Designing a minibinder against an anti-sigma factor antagonist

The target, an anti-sigma factor antagonist from Bacteroidia: MVETRLNDGFVIAGIKGSDRLTAAVADDVKSDLTSIVSESNGKVILDLSNIKFIDSTGIGVLISALKTARQSDTSFALCKIQKDVMSLLSLMKLDKIFEICSDDSKL

The starting binder, 71 residues long: MKNKELKKELEELMYKRLEKRFKKDPELFGFEGFSPEEAEEFAEDVFEALLDLFSDDEDDLEKLVKIFKSN

Predicted complex (target, then binder):
Amino acid sequence: MVETRLNDGFVIAGIKGSDRLTAAVADDVKSDLTSIVSESNGKVILDLSNIKFIDSTGIGVLISALKTARQSDTSFALCKIQKDVMSLLSLMKLDKIFEICSDDSKL
Amino acid sequence: MKNKELKKELEELMYKRLEKRFKKDPELFGFEGFSPEEAEEFAEDVFEALLDLFSDDEDDLEKLVKIFKSN
């Protein structure tokens, strides 16, 4: 469900097969993402460019990944967040809790 | 003791923020016309996830409360 690539010593993760991060895919995405974060030695960036919608379960997946990253001393950041998803994150103050890359044109 | 007070304060701040925003613009979430009950359930789910993240550490809870108080 989550594909990865290495870029300049950090991992870029992307969600495939769904444009919605919701309960329907949450278990698979959570499993893949927490494994990626726990196995990384540096920085993991989640590319959300394909995600048009997120529900509370999807937000829980992101928070679980952040928790894993904190336990593993891994940096975990979000990038390419679409406007509607960013508005929801900002309303919940999650934009101040997650590290958000304003850009990464190398992605 | 302080953790219980911080959790209660955080819950109140988060709920008040969401309630105010839902009243003003319920379509903002991309959820077609959330009822107040649906908005509350969404906020509670997110709140529980945030509490799990911070593991009842007073320093982390204080930081979270400050974030929600900033607006």
């Amino acid at each position: 469900m989550v594909e990865t690539r290495l870029n300049d010593g950090f991992v870029i993760a992307g969600i495939k097969g769904s444009d919605r991060l919701t309960a329907a895919v949450a278990d698979d995405v959570k499993s893949d993402l927490t494994s990626i974060v726990s196995e990384s030695n540096g920085k993991v960036i989640l590319d959300l460019s394909n995600i048009k919608f997120i529900d509370s379960t999807g937000i829980g997946v992101l928070i679980s990944a952040l928790k894993t990253a904190r336990q593993s001393d891994t940096s975990f950041a979000l990038c390419k967040i679409q406007k509607d998803v960013m508005s929801l994150l900002s309303l919940m103050k999650l934009d101040k809790i997650f590290e958000i890359c304003s850009d990464d044109s190398k992605l | 003791m302080k953790n219980k007070e911080l959790k209660k304060e955080l819950e109140e701040l988060m709920y008040k923020r969401l309630e105010k925003r839902f009243k003003k613009d319920p379509e903002l979430f991309g959820f077609e016309g959330f009822s107040p009950e649906e908005a509350e359930e969404f906020a509670e789910d997110v709140f529980e996830a945030l509490l799990d993240l911070f593991s009842d550490d007073e320093d982390d809870l204080e930081k979270l409360v400050k974030i929600f108080k900033s607006n």

The target site was largely helical, with a hydrophobic surface formed by Ile59, Ile63, Leu66, Leu88, Leu91, Met92, Leu94 and Ile97. Around it lay the target's Phe53, Asp55 and Ser56, and its basic Lys67, Arg70, Lys93 and Lys96. The binder met this surface with three helices and the loop following helix 1. All structures and binding effects described here came from computer models and were never measured. Each variant was built on the baseline, the best design so far, and compared with it.

The variant p.Met14Val + p.Val46Leu left predicted affinity about the same, and the starting design remained the baseline. In binder helix 2, Val46 had touched target Ser56, Ile59 and Met92, whereas leucine kept only Met92. In helix 1, Val14 lost methionine's faint contact with target Met92. The contacts did not explain why these losses were tolerated.

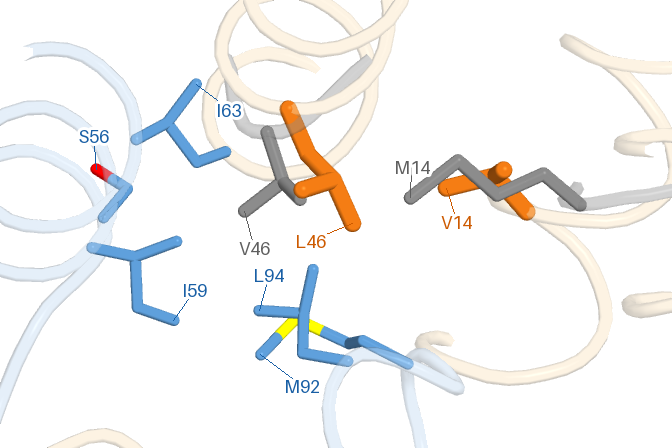
The binder's p.Met14Val + p.Val46Leu near target Ser56, Ile59 and Met92, with old side chains gray, new ones orange and target residues blue. Each close-up shows one of several predicted models, with close polar atoms joined by dashes; a bond that most other predictions lack is treated as absent in the text.

With p.Arg17Ala + p.Pro36Asp + p.Ser70Asn, predicted binding hardly moved, and the baseline stood. Binder Arg17 had rested against target Leu91 and Lys93, so alanine removed both packing and a pairing of positive charges, effects that may have cancelled. Binder position 36 made no stable contact either way, and Asn70 lost serine's marginal contacts with target Lys93 and Lys96.

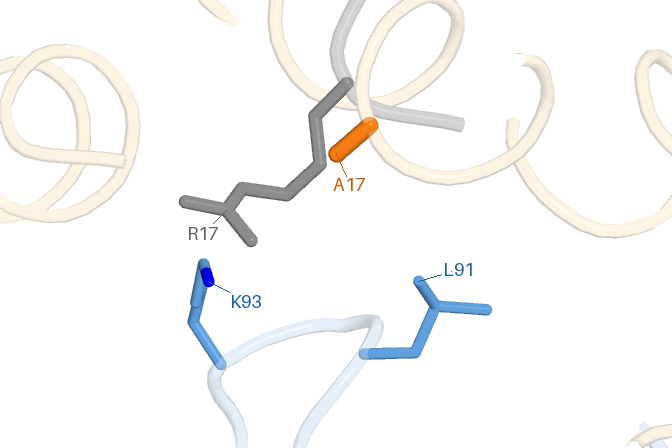
The binder's p.Arg17Ala beside target Leu91 and Lys93.

The substitution p.Phe31Met was predicted to have little effect on binding and was not kept. The phenylalanine in the binder's loop had lain against target Phe53 and Leu88, while methionine found no lasting partner. Those ring contacts were apparently dispensable.

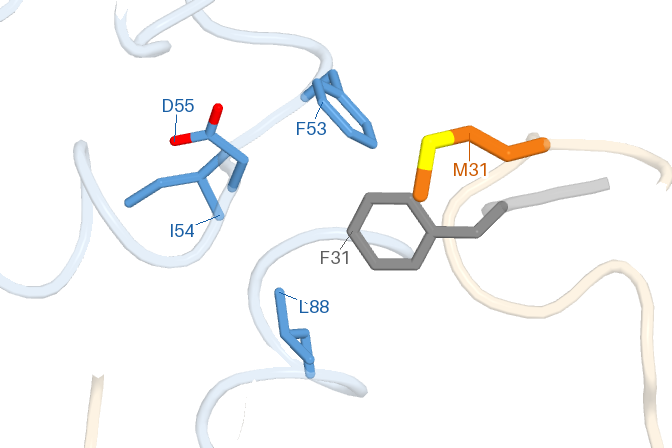
The binder's p.Phe31Met with target Phe53 and Leu88.

The pair p.Leu28Phe + p.Leu64Tyr was predicted to strengthen binding and became the baseline. In the binder's loop, Leu28 had only grazed target Ser87, but phenylalanine covered Ser87, Leu88 and Leu91. In helix 3, Tyr64 kept leucine's contact with target Ile97, reached Lys93 and hydrogen-bonded to the backbone of Met92. Either ring could have supplied the gain, which came despite the loss of a salt bridge from binder Asp60 to target Arg70.

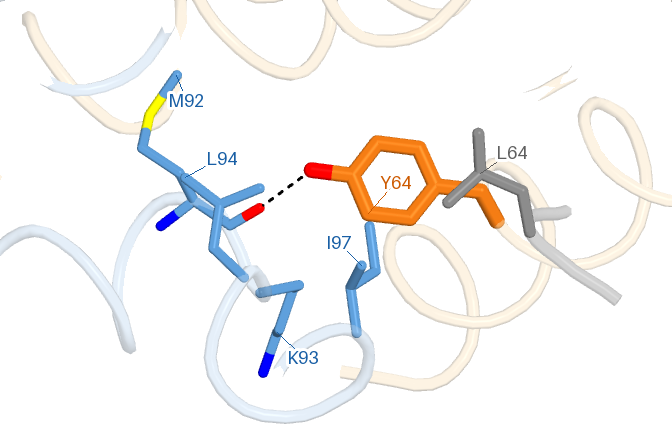
The binder's p.Leu64Tyr among target Met92, Lys93 and Ile97.

Predicted affinity fell steeply with p.Phe29Ser + p.Leu53Ile + p.Tyr64Glu, and the variant was discarded. The model could not place this binder reliably, so its new contacts were unknown. In the baseline, binder Phe29 had touched target Phe53, Ile54, Asp84, Val85 and Leu88, and binder Leu53 had lain against target Ile63, Leu66, Lys67 and Arg70. Replacing both, along with Tyr64 and its hydrogen bond, probably disturbed too much packing at once.

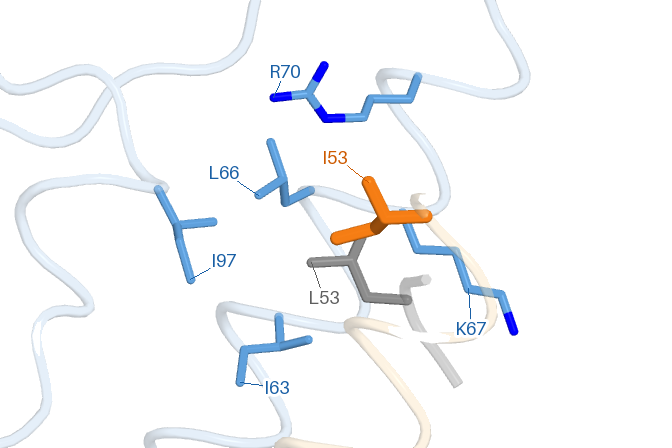
The binder's p.Leu53Ile near target Ile63, Leu66, Lys67 and Arg70.

The variant p.Asn71Asp was neither a better nor a poorer predicted binder, so the baseline stayed. The binder's terminal residue still touched target Lys93 and now formed a salt bridge with it. Exposed ion pairs often contribute little, because water already solvates both charges well.

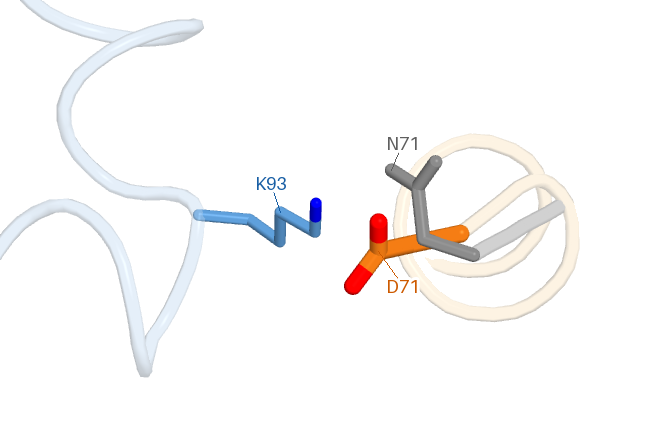
The binder's p.Asn71Asp next to target Lys93.

The substitution p.Leu18Ile was expected to enhance affinity and was carried forward. Both side chains touched target Met92 from binder helix 1, so the visible changes lay elsewhere. Binder Phe29 gained target Leu91 as Phe28 lost it, Phe29 and Phe31 left target Phe53, and the bridge from binder Asp60 to target Arg70 returned. Isoleucine branches closer to the backbone than leucine and may have subtly reseated the binder.

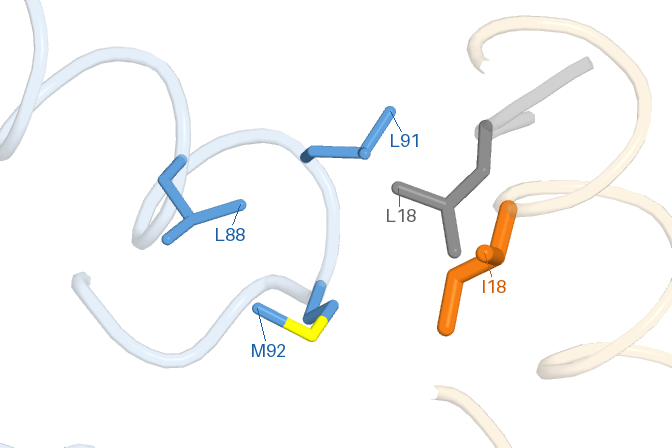
The binder's p.Leu18Ile with target Leu88, Leu91 and Met92.

Predicted binding weakened with p.Phe42Tyr, which was not adopted. In binder helix 2, Phe42 had spanned target Asp55, Ser56, Ile59, Leu88 and Met92. Tyrosine kept Ser56 and Met92 and hydrogen-bonded to the backbone of Leu88, but gave up the other packing. Binder helix 1 gained contacts, while Phe29 lost target Leu88 and Val46 lost target Ser56. In this setting, accommodating the hydroxyl seemed to cost more than its bond returned.

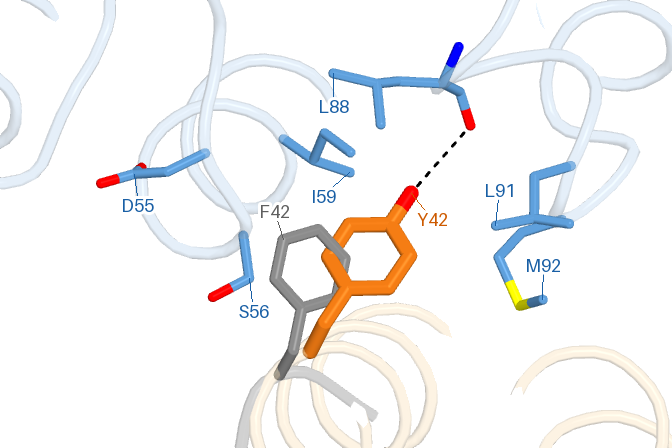
The binder's p.Phe42Tyr among target Ser56, Ile59, Leu88 and Met92.

The combination p.Phe42Lys + p.Tyr64Phe was a much poorer predicted binder and was dropped. Binder Lys42 merely brushed target Ser56, abandoning the patch the ring had covered. Binder Phe64 still met target Lys93 and Ile97 but had no hydroxyl to bond with the Met92 backbone. A charged chain in a hydrophobic spot was the likelier culprit, though the two effects were not separated.

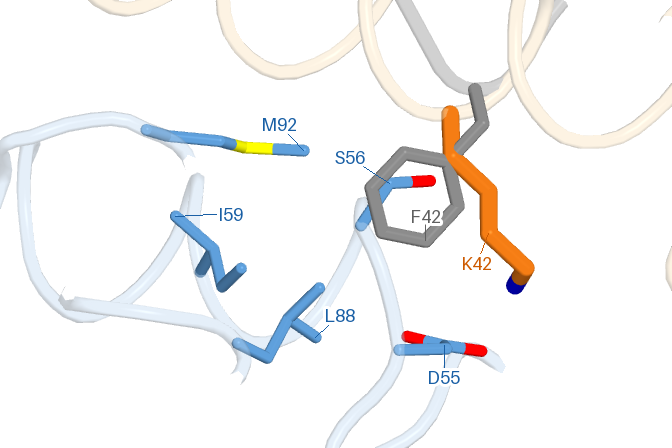
The binder's p.Phe42Lys near target Ser56, Ile59, Leu88 and Met92.

With p.Met14Leu + p.Arg17Ala + p.Phe42Tyr, predicted affinity rose, and this became the baseline. Binder Leu14 reached target Met92, which methionine had not been contacting steadily. Binder Ala17 kept only a trace of contact with target Leu91 but removed the positive charge near Lys93. Binder Tyr42 touched target Asp55, Ser56 and Met92, without phenylalanine's hold on Ile59 and Leu88. Since tyrosine alone had been unfavorable, the helix 1 substitutions may have outweighed it or changed how it fitted.

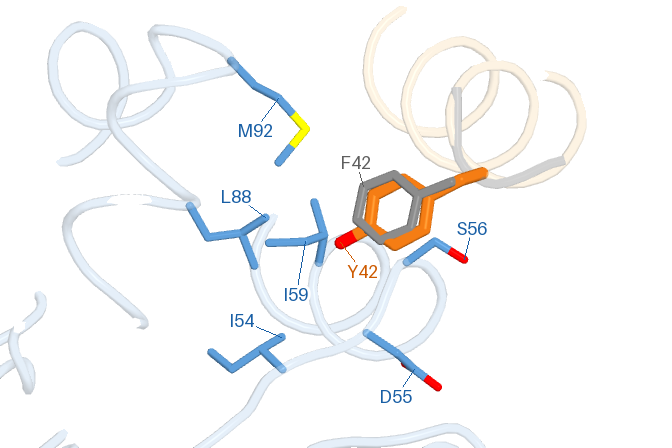
The binder's p.Phe42Tyr with target Asp55, Ser56 and Met92.

The pair p.Gly30Leu + p.Ile67Glu was expected to reduce affinity and was set aside. Binder Glu67, in helix 3, touched target Lys93 and Lys96 as isoleucine had, but formed no salt bridge. Binder Leu30 lost glycine's slight contact with target Phe53, and the loop rearranged, with Phe28 trading target Ser87 for Phe53 and Asp84, and Phe29 losing Leu91. Lost glycine flexibility or poorer packing along the lysines could have been responsible.

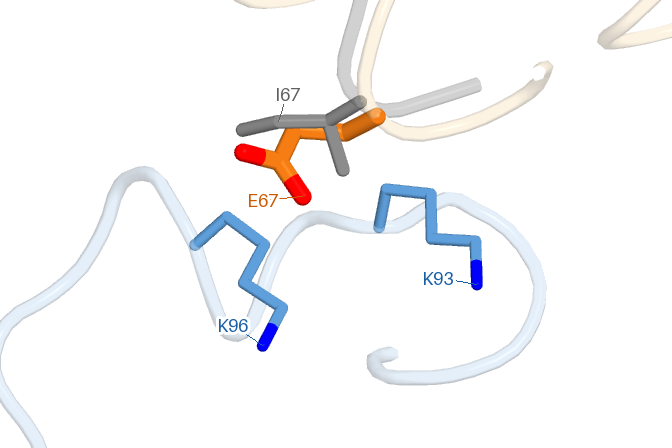
The binder's p.Ile67Glu beside target Lys93 and Lys96.

The variant p.Phe28Arg + p.Phe29Trp was predicted to weaken binding, leaving the baseline in place. Binder Arg28 gave up target Ser87 and Leu88 and scarcely reached Asp84. Binder Trp29 kept target Leu88 but exchanged Leu91 for Ser87. Although binder Tyr42 gained target Leu88 and a hydrogen bond to the Ile54 backbone, two phenylalanines apparently covered the target's leucines better.

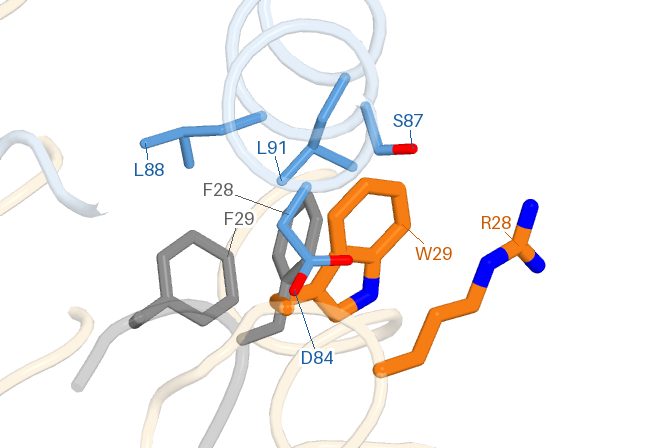
The binder's p.Phe28Arg + p.Phe29Trp near target Asp84, Ser87, Leu88 and Leu91, with the old binder laid onto the new pose.

Predicted affinity was essentially unchanged by p.Glu37Lys, which was not retained. Neither side chain at this position in binder helix 2 engaged the target, which probably explains why reversing the charge mattered so little.

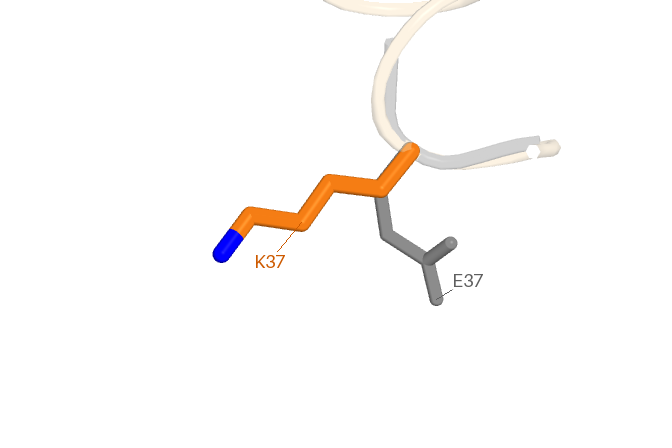
The binder's p.Glu37Lys, with no target residue close enough to draw.

The pair p.Asp45Glu + p.Tyr64Lys gave a poorer predicted binder and was rejected. Binder Glu45 preserved aspartate's hydrogen bond to target Ser56 and added one to Thr57. Binder Lys64, however, lost tyrosine's packing and backbone bond and brought a positive charge near target Arg70, whose salt bridge with binder Asp60 disappeared. Binder Ile67 also lost target Lys93. The lysine seemed the more probable cause.

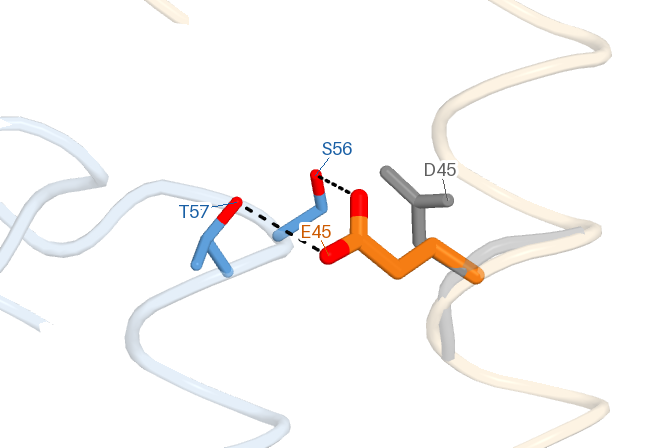
The binder's p.Asp45Glu with target Ser56 and Thr57.

On its own, p.Val46Leu was expected to reduce affinity, so valine stayed. As before, binder Leu46 kept target Met92 but lost Ile59. Binder Leu14 also lost target Met92, and Phe29 lost target Leu88. The longer side chain may have crowded its neighbors, a cost that was absent or masked when it was paired with Val14 in the starting design.

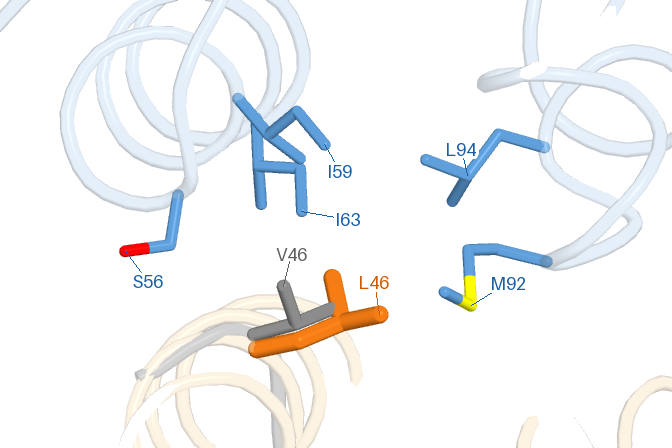
The binder's p.Val46Leu near target Ile59 and Met92.

The variant p.Asn3Ile + p.Leu10Val + p.Phe68Leu was a better predicted binder and became the baseline. Binder positions 3 and 10 had no stable target contacts before or after. In helix 3, Leu68 kept phenylalanine's contact with target Lys93 but released Met92. Binder Leu50 regained target Leu94, and Ser70 formed a backbone hydrogen bond with target Lys93, while Asp52 lost its backbone bond with target Lys67 and Tyr64 left Lys93. The smaller residue may have let helix 3 settle differently, but no substitution could be credited individually.

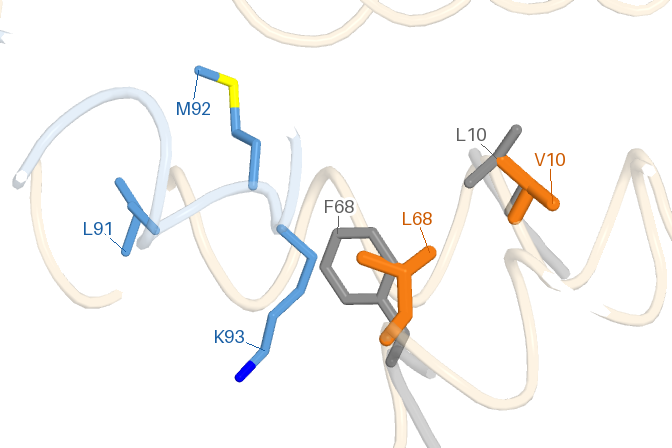
The binder's p.Leu10Val + p.Phe68Leu, with target Leu91, Met92 and Lys93.

The pair p.Ala49Ser + p.Glu62Leu made no appreciable difference to predicted binding and was not kept. Binder Ser49, similar in size to alanine, maintained the contact with target Ile63, and binder position 62 stayed clear of the target.

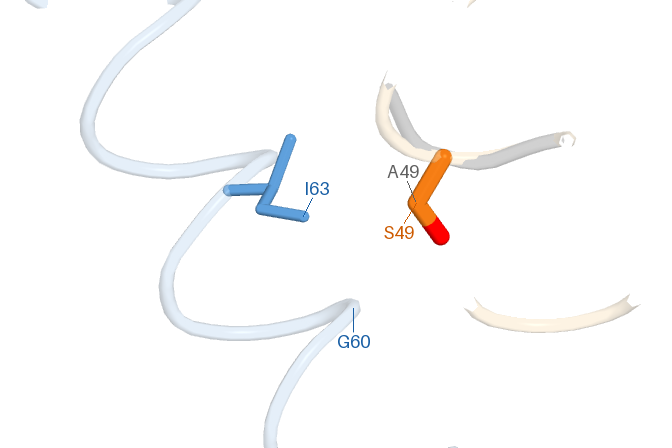
The binder's p.Ala49Ser beside target Gly60 and Ile63.

The best design overall was a far better predicted binder than the start, with a confidently modelled interface. It carried p.Asn3Ile + p.Leu10Val + p.Met14Leu + p.Arg17Ala + p.Leu18Ile + p.Leu28Phe + p.Phe42Tyr + p.Leu64Tyr + p.Phe68Leu.

Its sequence was: MKIKELKKEVEELLYKAIEKRFKKDPEFFGFEGFSPEEAEEYAEDVFEALLDLFSDDEDDLEKYVKILKSN

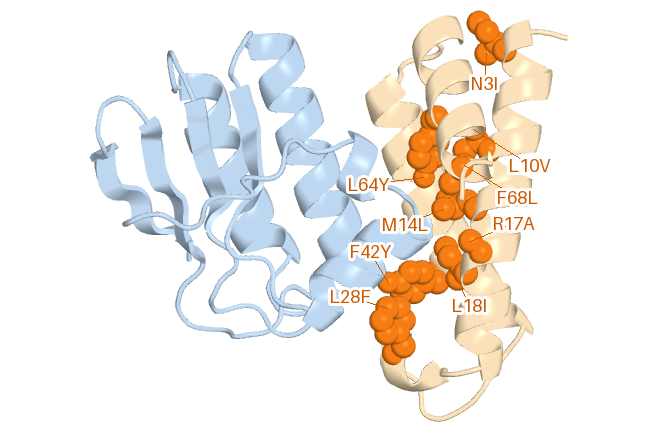
The whole final complex, with the target pale blue, the binder pale orange and side chains that differ from the start as orange spheres.

Taken together, the predictions favored closely fitted hydrophobic cover for this target. In the best design, binder Leu14, Ile18 and Val46 gathered around target Met92, with valine also reaching Ile59. Binder Phe28 and Phe29 covered the target's Ser87, Leu88 and Leu91, and a small residue at binder position 49, with Leu50 and Leu53, lay over target Ile63. Binder position 42 suited an aromatic ring, tyrosine succeeding only alongside other substitutions. Binder Tyr64 combined packing against target Ile97 with a hydrogen bond to the Met92 backbone, while aliphatic residues at 67 and 68 lined target Lys93. At the rim, binder Asp45, Asp52 and Asp60 paired with target Ser56, Lys67 and Arg70, respectively.

The predictions disfavored leucine at binder position 46 in the improved background, and every variant that put a charge at binder position 28, 42, 64 or 67, although those charges always came with other substitutions. An extra salt bridge at the binder's end or a charge reversal away from the interface offered no predicted benefit.